# Designing a minibinder for lymphotoxin-beta

The target is the TNF homology domain of mouse lymphotoxin-beta, a TNF-family protein involved in organizing lymphoid tissue. Its binding site is a surface of beta strands bordered by loops, one acidic and another basic.

Target sequence: PAAHLIGAWMSGQGLSWEASQEEAFLRSGAQFSPTHGLALPQDGVYYLYCHVGYRGRTPPAGRSRARSLTLRSALYRAGGAYGRGSPELLLEGAETVTPVVDPIGYGSLWYTSVGFGGLAQLRSGERVYVNISHPDMVDYRRGKTFFGAVMV

The binder has 93 residues and lays two helices across this site. Its starting sequence: SSSSSSDSNRDTDSYRAYLQRALNKFMQEVLEEFEREQEELRRRRRQQGGSDREIRREMREFMRRQFREFPRELAAFVRQQRRRRARFMRRRQ

Modelled complex:
């Protein structure tokens, strides 16, 4: 089983994940929905990966000091059909940015990315979800934002 | 206590650690190579006098191909690592 999902802007929701775009896929019974996350039908060890591109501007005029911003992206596991209990953190990545600010208050553009991967044991019926701390800053250009799984 | 089950778990954990490092390195290297190729394409097209609109169009098609290939390359790498698992386990003995 394998999945590769592309981050996309969804009106009214912000970041969402798509499985039907040309570069995305669901294979060998893998399923995805926004409400139930990624489900893999076979028990096993999977390589899970997530890469999120971020872009933004420095604070608006009137802010003379840059503040650090921590961009977190995380993968969680929960029992989909069992439906209860707090999601369990499987993997996370984080980057801290300190945008360069001109003293005259111009906003400057910054770019970074958070990419991570790891192995996790998954059982049939478990679901994987992505949590993004700053979905409003996600870069949707091709190749910048994706998440996936491949059985190893 | 240090039992034989502890040794078996240690070998499995060692292989998982190796595999995780190999997969993360592969992912990083492929994505870095994609970025280099995109920048080289952009630079080359500007030197040839391409318009910004033409460069963006060509870049979209180039990136589509790269990201169609990435999951396939990852799957192939995983299959390669499965084939080498027995050799890895023998080296750890």
């Amino acid at each position: 089983p394998a999945a590769h999902l592309i981050g996309a802007w969804m009106s009214g929701q912000g970041l969402s994940w798509e499985a039907s775009q040309e570069e995305a896929f669901l294979r060998s019974g893998a399923q995805f929905s926004p409400t139930h996350g990624l489900a893999l039908p076979q028990d096993g060890v999977y390589y899970l990966y997530c890469h999120v591109g971020y872009r933004g501007r420095t604070p608006p005029a009137g802010r003379s000091r840059a503040r650090s911003l921590t961009l977190r992206s995380a993968l969680y596991r929960a029992g989909g059909a069992y439906g209860r209990g707090s999601p369990e953190l499987l993997l996370e990545g984080a980057e801290t940015v300190t945008p360069v600010v001109d003293p005259i208050g111009y906003g400057s553009l910054w770019y970074t990315s958070v990419g991570f991967g790891g192995l996790a044991q998954l059982r049939s019926g478990e679901r994987v979800y992505v949590n993004i701390s700053h979905p409003d800053m996600v870069d949707y250009r091709r190749g910048k934002t994706f998440f996936g799984a491949v059985m190893v | 206590s240090s039992s034989s089950s502890s040794d078996s778990n240690r070998d499995t954990d060692s292989y998982r650690a190796y595999l995780q490092r190999a997969l993360n390195k592969f992912m990083q290297e492929v994505l870095e190579e994609f970025e280099r190729e995109q920048e080289e394409l952009r630079r080359r097209r500007r030197q040839q006098g391409g318009s910004d609109r033409e460069i963006r169009r060509e870049m979209r098609e180039f990136m589509r191909r790269q990201f169609r290939e990435f999951p396939r390359e990852l799957a192939a790498f995983v299959r390669q690592q499965r084939r080498r698992r027995a050799r890895f386990m023998r080296r750890r003995q």

All structures and binding outcomes here come from a predictive model, and none has been measured. Each candidate is made from the best design so far, the incumbent, and compared with it. Mutations always refer to the binder.

## The strand surface and its flanks

What happens with L74→W in helix 2? By the model, binding becomes far less likely. The leucine rests against target Y49 and V150, whereas the tryptophan candidate cannot be placed reliably. The indole ring may be too large for that space. The starting design stays.

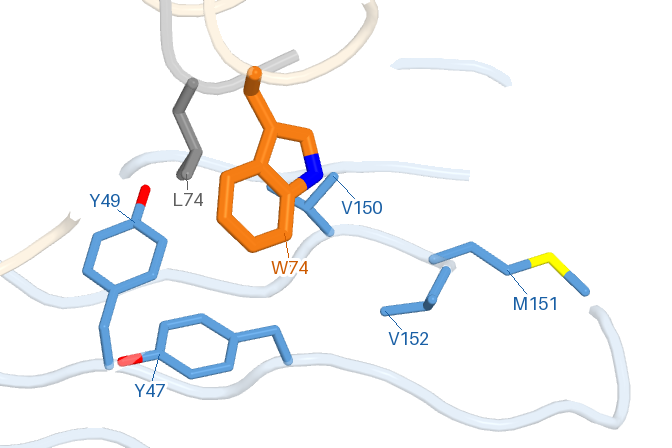
L74→W near target Y47, Y49 and V150, with the old side chain gray, the new one orange and target residues blue. Here and below, any dashes link polar atoms that lie close in one sampled model; the discussion ignores those that don't recur across predictions.

How does R16→M + E35→L + R68→G fare? It is less likely to bind, by the model, and is dropped. In the incumbent, R16 grazes target V45, L119 and Q121, E35 has no lasting partner, and R68 forms a salt bridge with target E22. The candidate's pose is uncertain. Glycine removes that charge and may loosen helix 2, but the mutations' effects cannot be separated.

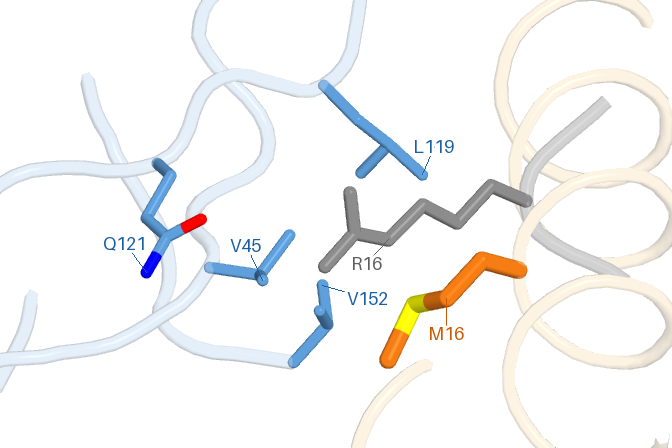
R16→M beside target V45, L119, Q121 and V152.

Does R42→E in helix 1 make a difference? The model finds it more likely to bind, and it becomes the incumbent. Neither the arginine nor the glutamate holds a steady contact with the target in this comparison, so the contacts do not explain the gain.

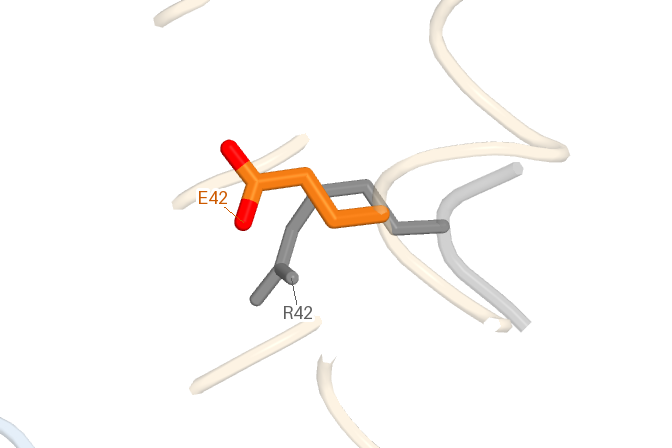
R42→E, with no target residue near enough to draw.

## The patch around target Y47 and Y49

What follows from L23→V + E35→K + R82→W? The predicted chance of binding falls sharply, so the incumbent stands. Its L23 lies against target Y47, its E35 now pairs with target K144, and its R82 hydrogen-bonds to the backbone of target M151. The candidate has no dependable pose. A shorter side chain at 23, charge repulsion at 35 or a lost hydrogen bond at 82 could each contribute.

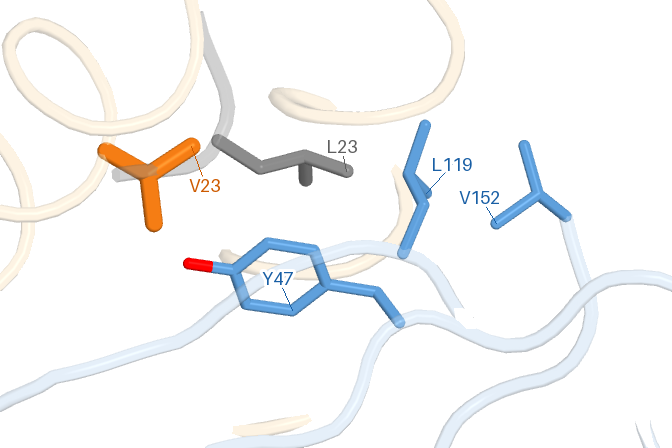
L23→V near target Y47, L119 and V152.

And R68→M + L74→F? This pair is far less likely to bind, by the model, and is discarded. The incumbent's R68 pairs with target E22, while its L74 nestles among target Y47, Y49 and V150. The new pose is unresolved. Crowding at 74 would fit the tryptophan result, although methionine also gives up a salt bridge.

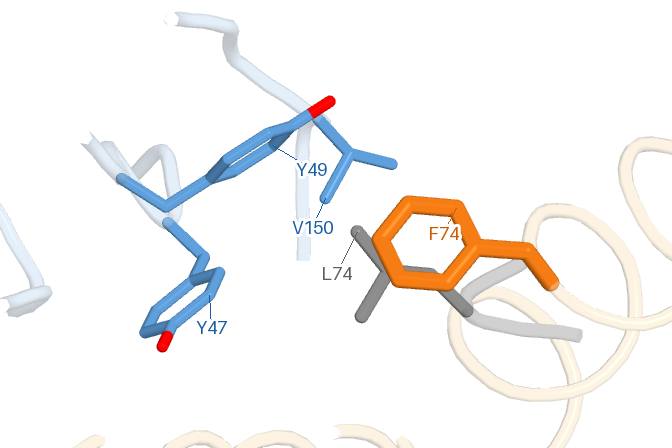
L74→F laid onto the earlier pose, beside target Y47, Y49 and V150.

Where does L19→F + L23→M + R82→K lead? Binding is much less likely in the model, and none of these mutations is kept. Binder L19 had touched target L119 and V152, binder L23 target Y47, and binder R82 the backbone of target M151. No trustworthy pose remains. Since the substitutions preserve hydrophobicity or charge, shape and reach may matter here.

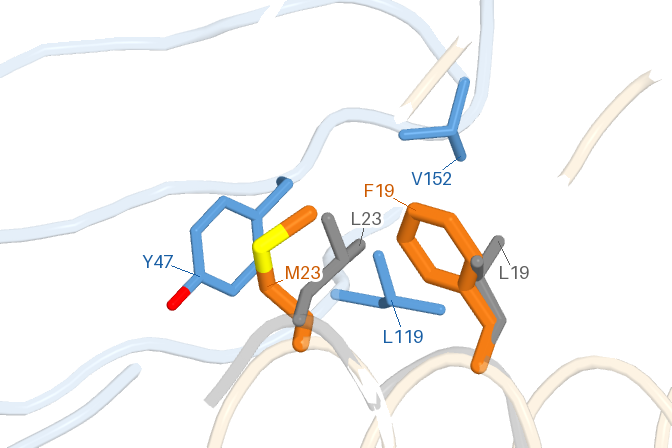
L19→F + L23→M laid onto the earlier pose, near target Y47, L119 and V152.

What about Q20→S + M27→F + F70→L? The model judges it far less likely to bind, leaving the incumbent in place. Binder F27 keeps methionine's contact with target Y49 and adds target F116 and F146, and binder L70 still reaches that tyrosine. However, binder Q20 had packed against target G118 and L119 and hydrogen-bonded to the latter's backbone, while serine only brushes them. Binder R64 also loses a salt bridge to target E23. These losses may outweigh the added packing.

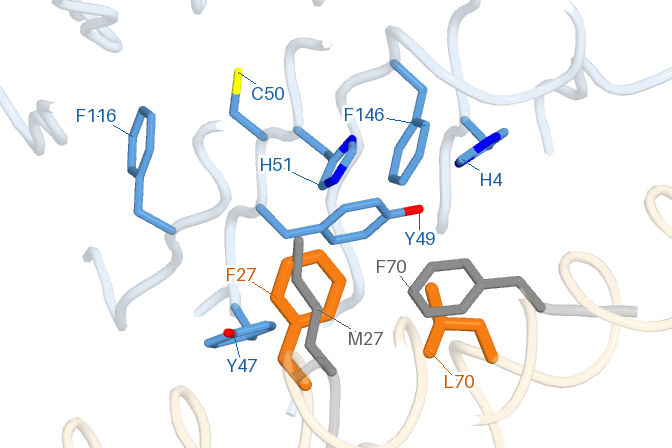
M27→F + F70→L among target H4, Y49, F116 and F146.

How does L74→N turn out? It makes binding far less likely, by the model, and is rejected. Leucine's packing against target Y47, Y49 and V150 gives way to an uncertain pose. Asparagine is similar in size but polar, which suggests that this spot needs a hydrophobic side chain as well as a suitable size.

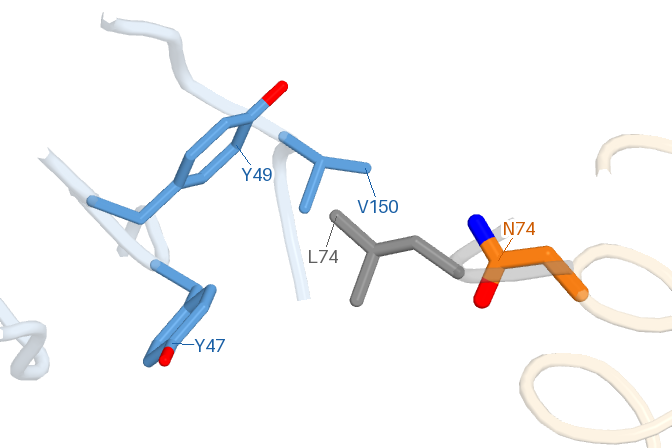
L74→N laid onto the earlier pose, facing target Y47, Y49 and V150.

## Along the binder's second helix

What does R16→L + F67→K do? The modelled likelihood of binding stays about the same, and the incumbent is retained. Binder position 16 trades target V45 for L119. At 67, phenylalanine touched target G143 and F146, while lysine touches target E23 and G143. This loop-lined edge appears able to accommodate a polar side chain.

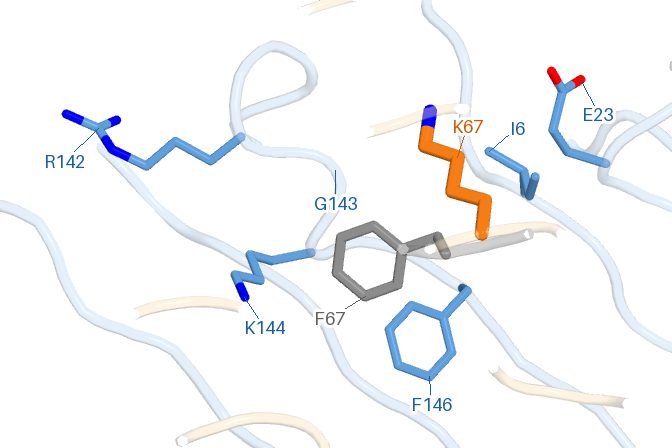
F67→K near target E23, G143, K144 and F146.

Does R68→H change the picture? By the model, the candidate is about as likely to bind as before, so it is not adopted. Histidine leans against target E23 in place of arginine's salt bridge with target E22. That bridge therefore seems dispensable, and its loss alone is a poor explanation for the earlier candidates mutated at 68.

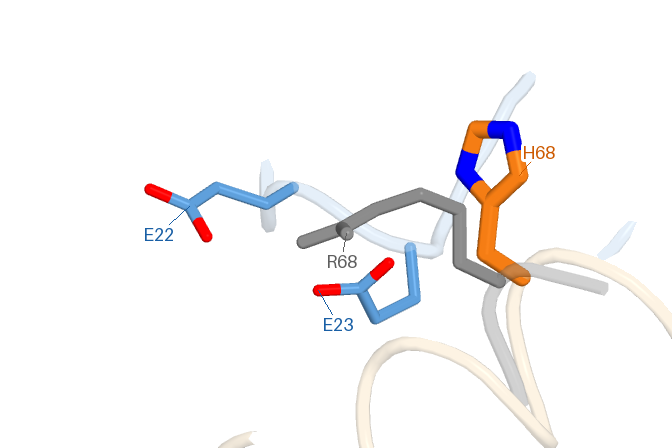
R68→H beside target E22 and E23.

What comes of R87→A? Binding is predicted to be roughly as likely, and arginine stays. Neither side chain, near the end of helix 2, has a lasting contact with the target, which fits the outcome.

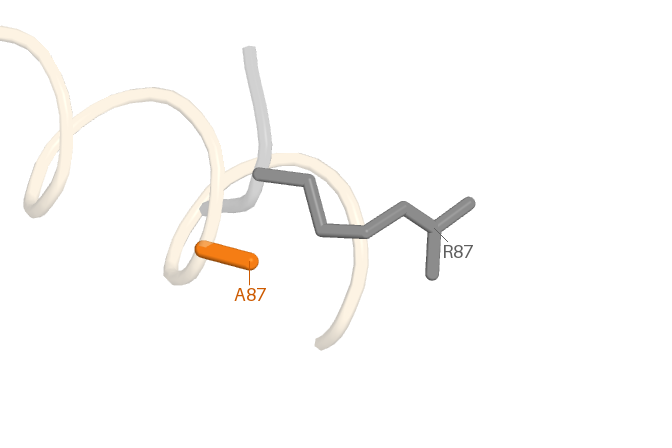
R87→A, with no target residue within drawing range.

How about R82→Y alone? The model makes this candidate less likely to bind, and it is set aside. Arginine's hydrogen bond to the backbone of target M151 disappears, tyrosine finds no steady partner, and the binder shifts. Its L23 gains target L119, but its L19 loses target V152, its L31 loses target H51, and its R64 loses the bridge to target E23. The arginine may help hold the whole binder in register.

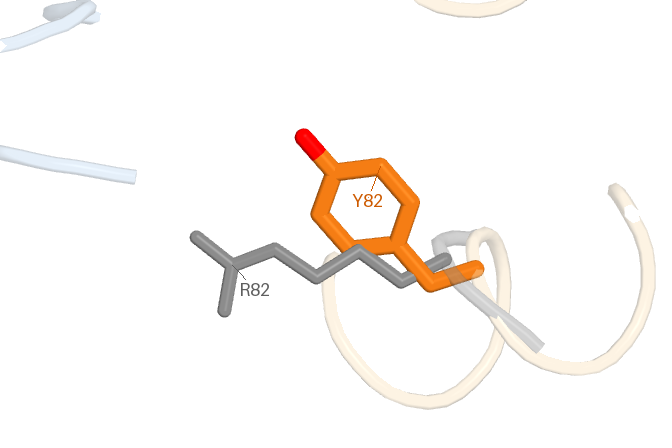
R82→Y with the old binder laid onto the new pose and no target residue close enough to show.

What is the effect of F67→I + V78→S? Binding becomes much less likely, by the model, so both are dropped. The incumbent's F67 meets target G143 and F146, and its V78 covers target V150 and V152. The candidate cannot be placed with confidence. Serine plausibly suits those valines poorly, though the branched isoleucine may share the blame.

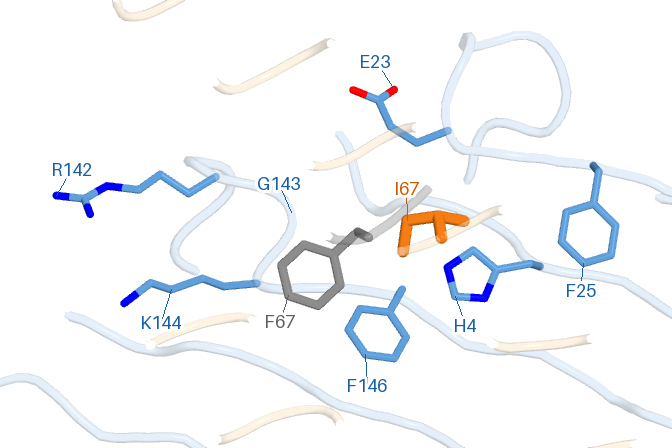
F67→I near target H4, E23, G143 and F146.

## Between the strands and the basic loop

What happens with M27→F + R56→E? This candidate is more likely to bind, by the model, and takes over as incumbent. Where methionine touched target Y49, phenylalanine also reaches target G115, F116 and F146. Binder position 56, previously unpartnered, forms a salt bridge with target R142. Binder R60 and R64 also settle against that arginine, and binder Q28 hydrogen-bonds to the backbone of target G115. Aromatic packing and charge pairing may both help, but neither is tested alone. M27→F also appeared in a rejected candidate, so a group's result need not apply to each member.

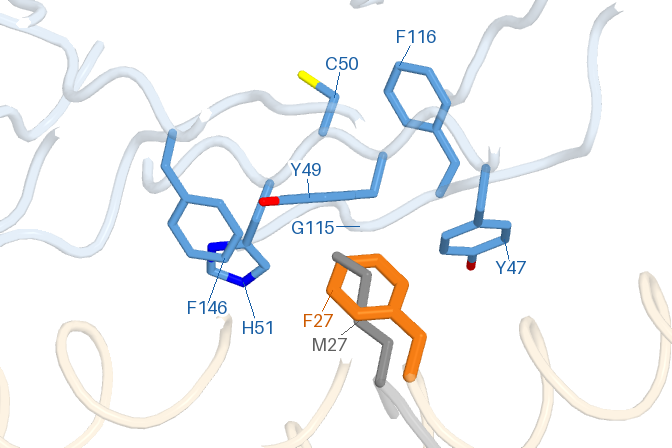
M27→F among target Y49, G115, F116 and F146.

How does L74→Y fare in this background? Its predicted chance of binding is far lower, and leucine remains. The incumbent's contacts with target Y47, Y49 and V150 give way to an unreliable pose. As with tryptophan, a rigid ring probably fits poorly here.

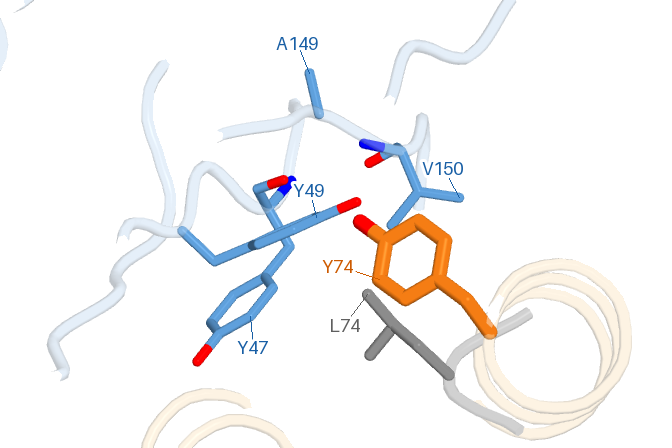
L74→Y laid onto the earlier pose, near target Y47, Y49, A149 and V150.

And Y15→F + M63→V + F67→Q? The model finds binding more likely, and all three are carried forward. Binder position 15 has no steady contact either way, and position 63 keeps target R142 but releases K144. At 67, phenylalanine lay against target G143, K144 and F146. Glutamine instead touches target E23 and G143 and hydrogen-bonds to target H4 and the G143 backbone.

Elsewhere, binder F27 gains target C50, binder L31 gains target F146, and binder Q38 hydrogen-bonds to the backbone of target R142, which binder R60 and R64 no longer touch. The new hydrogen bonds are a plausible source of the gain, though no mutation is isolated.

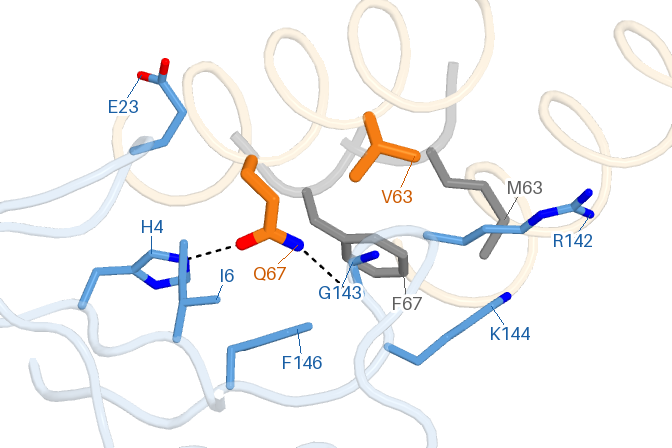
F67→Q + M63→V near target H4, E23, R142 and G143.

What does R16→L + G50→L + Q67→F bring? It is far less likely to bind, by the model, and the incumbent holds. Binder L16 turns a glancing contact into packing with target L119, while binder loop position 50 remains unpartnered. Phenylalanine at 67 touches target H4 and F146 but cannot make glutamine's hydrogen bonds. Binder F27 loses target C50, and binder Q38 its bond to target R142. This supports a role for glutamine, although replacing a flexible loop glycine could also be costly.

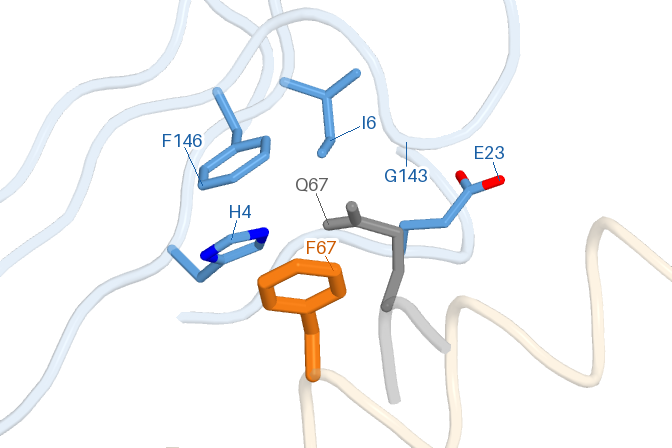
Q67→F beside target H4, I6, E23, G143 and F146.

Where does L31→N + E42→N leave the design? Binding is less likely in the model, so neither mutation is kept. Binder position 31 retains target H51 but loses F146. Binder E42 has by now formed a salt bridge with target R142, which neutral asparagine gives up. Binder Q28 also loses its bond to target G115. A new hydrogen bond from binder E35 to target S113 and packing of binder Q67 against target I6 apparently do not compensate.

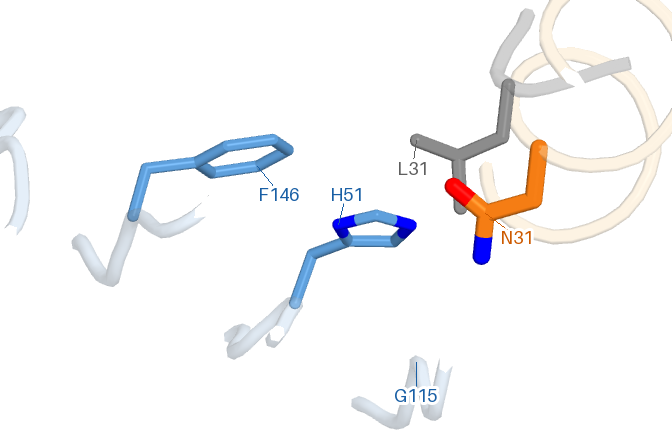
L31→N near target H51, G115 and F146.

## The whole interface

The best design carries Y15→F + M27→F + R42→E + R56→E + M63→V + F67→Q. By the model, it is far more likely to bind than the start, and its interface is predicted with confidence.

Its sequence: SSSSSSDSNRDTDSFRAYLQRALNKFFQEVLEEFEREQEELERRRRQQGGSDREIEREMREFVRRQQREFPRELAAFVRQQRRRRARFMRRRQ

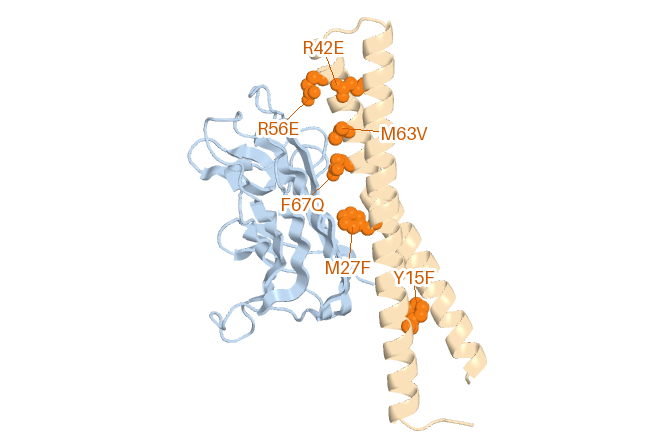
The final complex, with the target pale blue, the binder pale orange and side chains that differ from the start as orange spheres.

Over the target's strands, the predictions favor closely fitted hydrophobic side chains: binder L19, L23, F27, L31, F70, L74 and V78. The evidence is clearest for leucine at 74, since the others were changed only in combination.

Around that core, they favor hydrogen bonds to the target's backbone from binder Q20, N24, Q28, Q38, Q67 and R82, of which only R82 was tested alone. They also favor glutamates at binder positions 35, 42 and 56, facing target K144 and R142. Binder positions 68 and 87 appear more forgiving.

What the predictions disfavor is an aromatic ring or asparagine at binder position 74 and tyrosine at 82. More tentatively, they argue against small polar residues at 31 or 78, a shortened side chain at 20, and removing the negative charges that face the target's basic loop.